Designing a minibinder against holo-[acyl-carrier-protein] synthase

Our target is holo-[acyl-carrier-protein] synthase from Bacillaceae.

Target sequence: MKGGLHIYLIGSDIIEVDKVKESINYFGKKYLLKLYTDKEIDYCMRFYNTYAQNFAARFAVKEAVIKILNPSDYHISFRDIELEKNNDGSCNVRLHNNARILAKNKNINDFSVSLSHEEKYALATVIASVKRGD

Starting binder, our first baseline: MSEEERELERRLGRRYDELLKRGAPPEEIVEVLIKLAKISPLVGQYLFASYLAKFVGNNERIIRKYLEVAESMPPEYREDAYDFLREALER

Every structure and outcome here is a model's prediction, not an experimental finding.

Round 1. We begin with tryptophan in place of binder Val43, which rests against target Met45, Tyr48 and Tyr51 from helix 3. The calculation strongly disfavors it. No reliable pose emerges, probably because the indole ring is too large for the space valine fills.

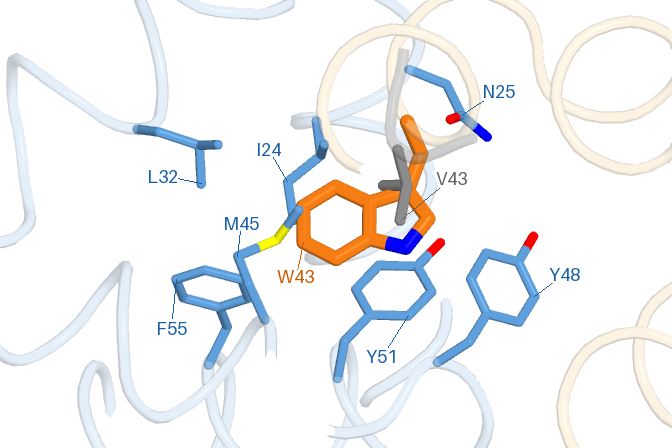
Tryptophan (orange) in place of Val43 (gray), with target residues including Met45, Tyr48 and Tyr51 (blue). Here and below, any dashes link polar atoms that lie close in one sampled model; the description keeps to bonds found in a majority of the models.

Round 2. Take lysine in place of Leu42, which touches target Ile24 and Gly28, and isoleucine in place of Asp80, which hydrogen-bonds to the backbone of target Lys29. The pair is predicted to destabilize the complex. Lysine reaches target Asn25 and the Tyr26 backbone, isoleucine finds no lasting partner, and binder Glu9 and Ser40 lose polar contacts. Those losses may outweigh binder Tyr46's new contacts with target Lys29 and Leu32.

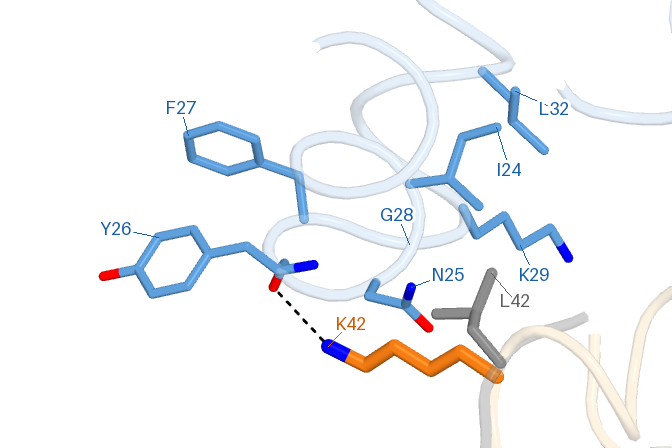
Lysine in place of Leu42, near target Ile24, Asn25, Tyr26 and Gly28.

Round 3. Now consider asparagine in place of Tyr77, which hydrogen-bonds from helix 5 to the backbone of target Asn25. Predicted stability hardly moves, and the baseline stays. The hydrogen bond is gone, which suggests it contributes little.

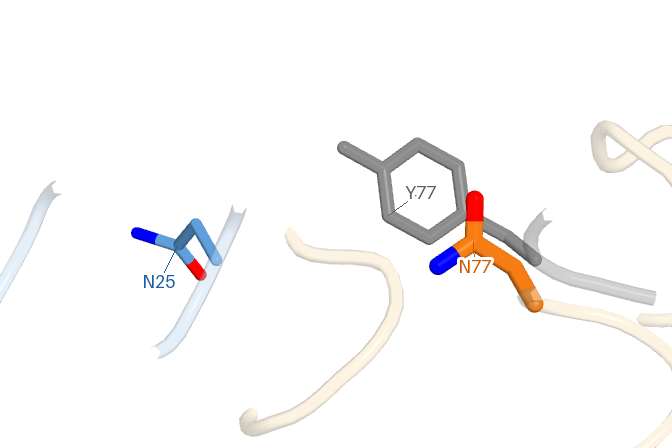
Asparagine in place of Tyr77, with target Asn25.

Round 4. Here lysine in place of Leu42 comes alone, at the contact with target Ile24 and Gly28. It is strongly disfavored by the calculation. The binder cannot be placed with confidence, perhaps because a long, charged side chain suits this nonpolar patch poorly. The contacts don't explain why round 2 is milder.

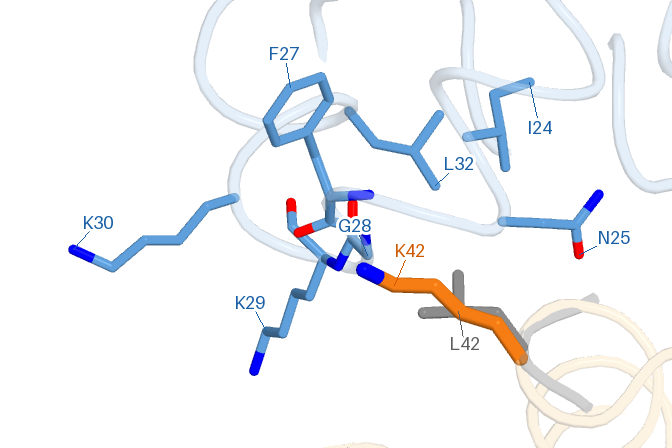
Lysine in place of Leu42, laid onto the baseline pose near target Ile24, Gly28 and Lys29.

Round 5. On helix 1 we have isoleucine in place of Glu9, which forms a salt bridge with target Lys21 and a hydrogen bond with target Tyr48. This is predicted to destabilize the complex greatly. The pose becomes uncertain, plausibly because a hydrocarbon side chain can supply neither interaction.

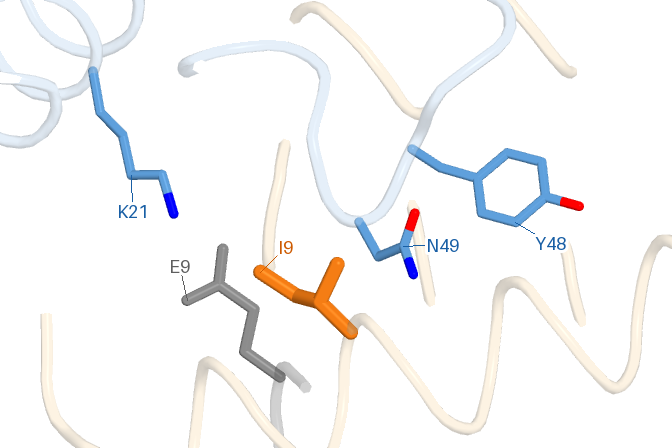
Isoleucine in place of Glu9, with target Lys21, Tyr48 and Asn49.

Round 6. Alanine in place of Gly13, which grazes target Tyr48, comes with phenylalanine in place of Gln45, which has no regular target partner. The calculation strongly disfavors the combination, and it yields no dependable pose. Even a methyl group might crowd Tyr48, though either replacement could be responsible.

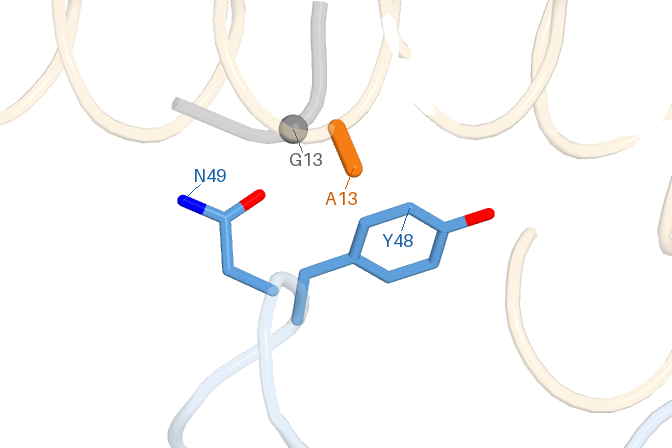
Alanine in place of Gly13, beside target Tyr48 and Asn49.

Round 7. We have glutamate in place of the binder's Lys21, which lies against target Phe47, and threonine in place of Leu42, against target Ile24 and Gly28. The pair is favored by the calculation, and both enter the baseline. Each keeps its partners, and binder Asp83 now touches target Lys29. The smaller threonine may fit more easily, or the charge reversal may help; we cannot separate them.

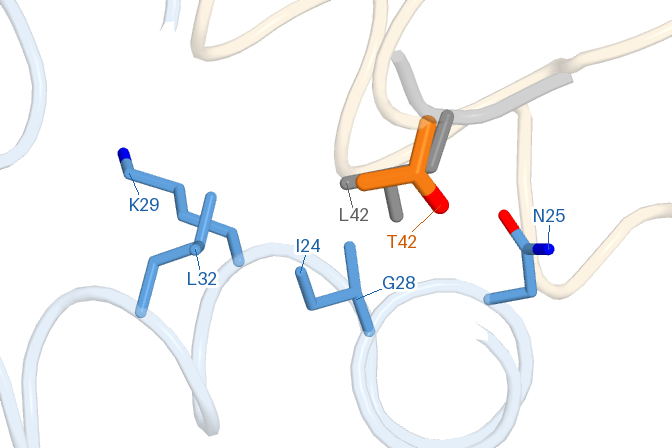
Threonine in place of Leu42, near target Ile24 and Gly28.

Round 8. What about glutamate in place of Arg14, a helix 1 residue without a consistent target contact? The calculation is essentially indifferent, so arginine stays. Glutamate brushes target Tyr48 and Asn49, and binder Lys54 gains a salt bridge to target Asp42, apparently to little net effect.

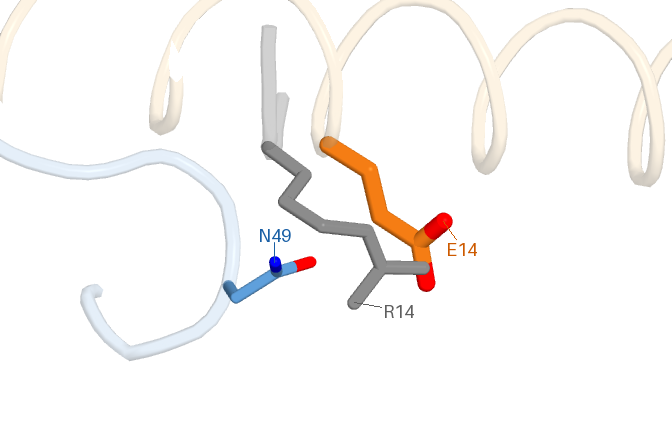
Glutamate in place of Arg14, with target Asn49.

Round 9. Tyrosine in place of Gly13, beside target Tyr48, accompanies valine in place of Asp17, which touches target Phe47 and hydrogen-bonds to the backbone of Tyr48 and Asn49. Together they are predicted to destabilize the complex severely. No trustworthy pose remains. Tyrosine may crowd this target loop, and valine's side chain cannot make those hydrogen bonds.

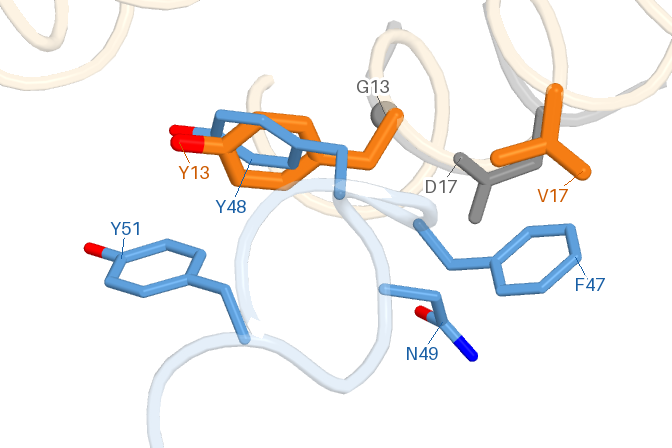
Valine in place of Asp17 and tyrosine in place of Gly13, laid onto the baseline pose near target Phe47, Tyr48 and Asn49.

Round 10. Now leucine in place of Asp17, at that same loop, joins phenylalanine in place of Thr42, at target Ile24 and Gly28. This is heavily disfavored by the calculation. The binder's placement is unresolved; lost backbone hydrogen bonds, excess bulk near Gly28, or both could be the cause.

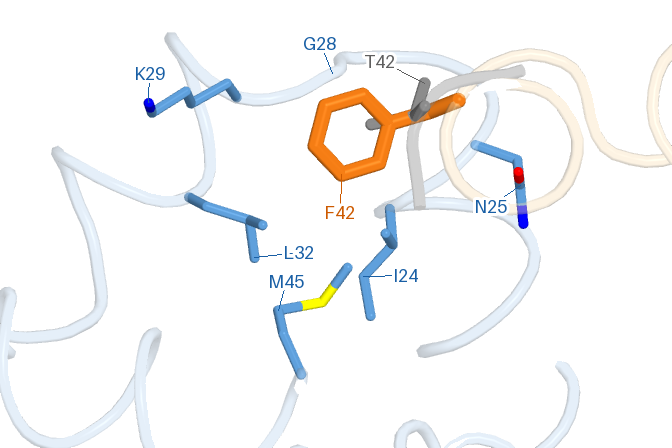
Phenylalanine in place of Thr42, near target Ile24, Gly28 and Leu32.

Round 11. Consider aspartate in place of Glu9, which hydrogen-bonds to target Tyr48, with leucine in place of Phe84, which leans on target Lys29. We get a large predicted destabilization. Both contacts survive, and salt bridges form from Asp9 to target Lys21 and from binder Arg10 to target Glu119. However, binder Leu47 loses target Met45, and binder Asp83 loses Lys29. Looser packing may contribute, but the contacts don't readily explain so large an effect.

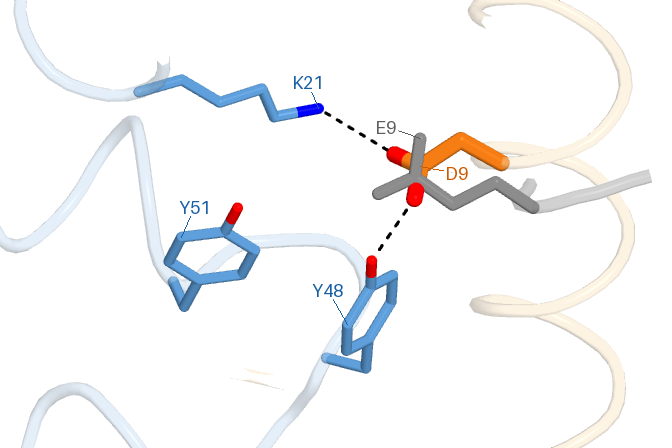
Aspartate in place of Glu9, with target Lys21, Tyr48 and Tyr51.

Round 12. Lysine in place of Thr42, at target Ile24 and Gly28, comes with proline in place of Val43, at target Tyr48 and Tyr51. The calculation strongly disfavors them. Lysine hydrogen-bonds to the target's Tyr26 backbone, proline meets target Ile24, Asn25 and Tyr51, and neither proline nor binder Asp17 packs against Tyr48. A weakened grip on that tyrosine is a plausible reason.

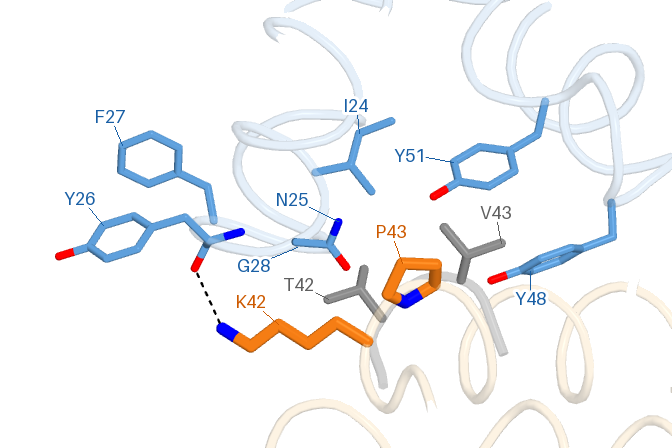
Proline in place of Val43 and lysine in place of Thr42, near target Ile24, Tyr26, Tyr48 and Tyr51.

Round 13. Take aspartate in place of Thr42, again at target Ile24 and Gly28, and glutamate in place of Asp80, at the backbone of target Lys29. These are predicted to destabilize the complex sharply. Aspartate retains only Gly28, while glutamate touches Lys29 without the hydrogen bond. Charge probably suits Ile24 poorly, and the longer acid may overshoot the backbone.

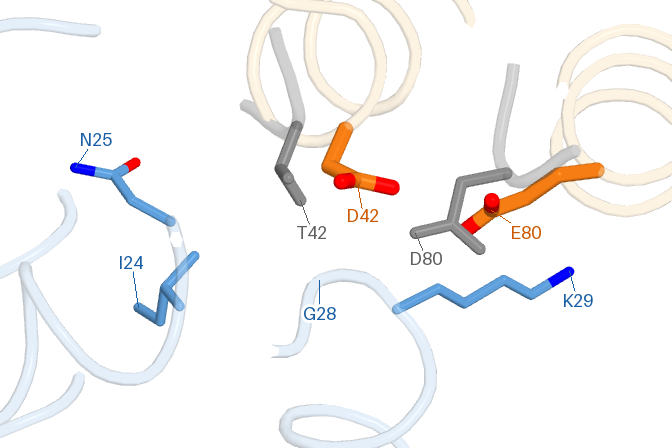
Aspartate in place of Thr42 and glutamate in place of Asp80, near target Ile24, Gly28 and Lys29.

Round 14. On helix 5 we have aspartate in place of Glu87, a salt-bridge partner of target Lys29. Predicted stability is about the same, and the baseline keeps glutamate. The bridge persists, so either acid seems able to reach the flexible lysine.

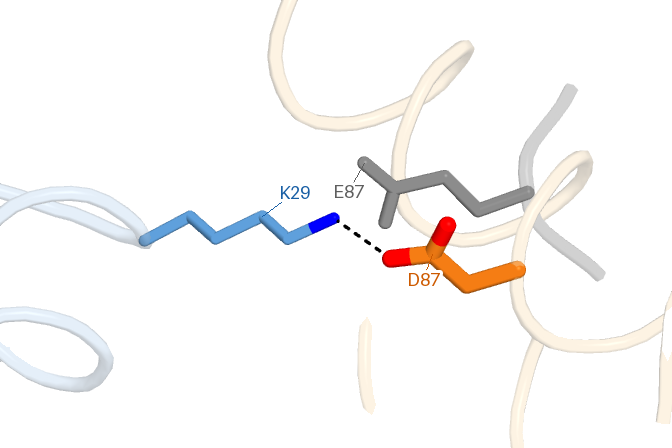
Aspartate in place of Glu87, with target Lys29.

Round 15. On helix 3 we have methionine in place of Leu47, which sits against target Met45 and Tyr48. This is predicted to stabilize the complex, and it joins the baseline. Methionine keeps both partners and adds target Tyr51, while binder Ser40 gains a hydrogen bond to target Asn25. The longer, unbranched side chain probably fills this hydrophobic patch more fully.

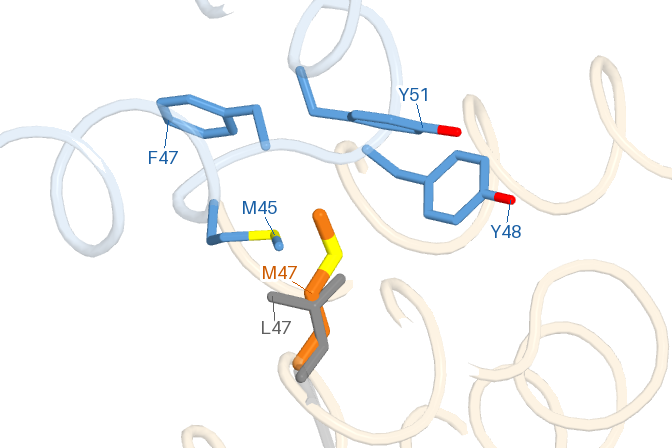
Methionine in place of Leu47, with target Met45, Phe47, Tyr48 and Tyr51.

Round 16. Lysine in place of Glu21 restores the starting residue against target Phe47, alongside alanine in place of Phe84, against target Lys29. The calculation disfavors the pair. Lysine still touches Phe47, now joined by binder Leu20 and Met47, but Lys29 loses both its packing at position 84 and its salt bridge to binder Asp83. Removing the ring may be the cost, although the charge reversal could also matter.

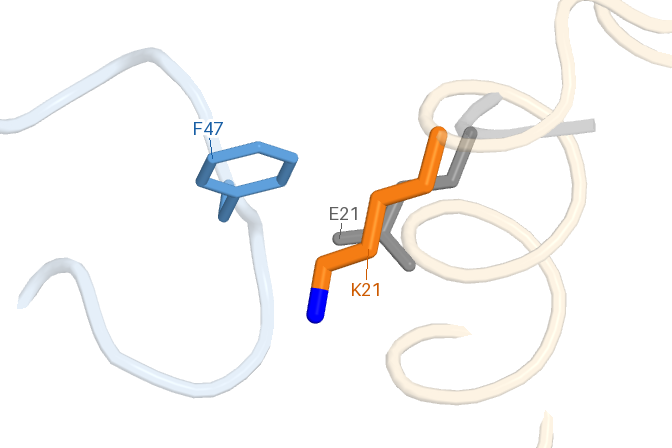
Lysine in place of Glu21, with target Phe47.

Round 17. Lysine in place of Arg6, which has no lasting target contact, comes with arginine in place of Leu20, which skims target Arg46. The replacements are predicted to destabilize the complex. Neither new side chain holds on to the target. Repulsion from Arg46 is conceivable, but the contacts leave the reason open.

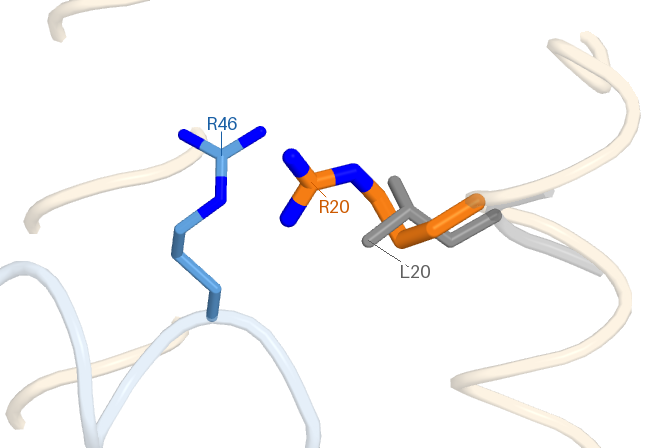
Arginine in place of Leu20, with target Arg46.

The best design, then, is that of round 15, with glutamate in place of Lys21, threonine in place of Leu42 and methionine in place of Leu47. The calculation strongly favors it over the start and predicts its interface with confidence.

Final binder: MSEEERELERRLGRRYDELLERGAPPEEIVEVLIKLAKISPTVGQYMFASYLAKFVGNNERIIRKYLEVAESMPPEYREDAYDFLREALER

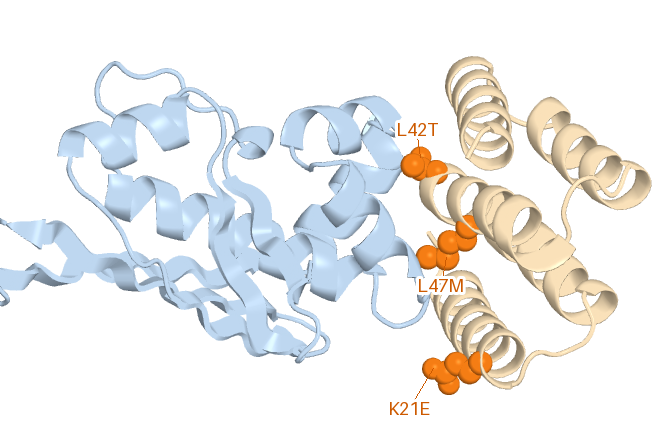
The final complex, with the target pale blue, the binder pale orange and the side chains that differ from the start as orange spheres.

So what does this target want? The predictions favor close hydrophobic packing on its Met45, Tyr48 and Tyr51, from a compact valine at binder position 43 and a flexible methionine at 47. Around that patch, they favor keeping binder Glu9 for target Lys21 and Tyr48, and probably Asp17 for the loop backbone, with Gly13 leaving room. At position 42, a modest, uncharged side chain suits target Ile24 and Gly28, with threonine favored in combination with Glu21.

The favored designs also surround target Lys29 with the ring of binder Phe84 and acids at 80, 83 and 87, though only position 87 is tested alone, and it accepts either acid. Binder positions 14 and 77 appear tolerant. The predictions argue against tryptophan at 43, lysine at 42 and isoleucine at 9. Less certainly, because the evidence comes from paired replacements, they also argue against added bulk at 13, hydrophobic residues at 17, an acid or aromatic ring at 42, proline at 43 and smaller side chains at 9 and 84.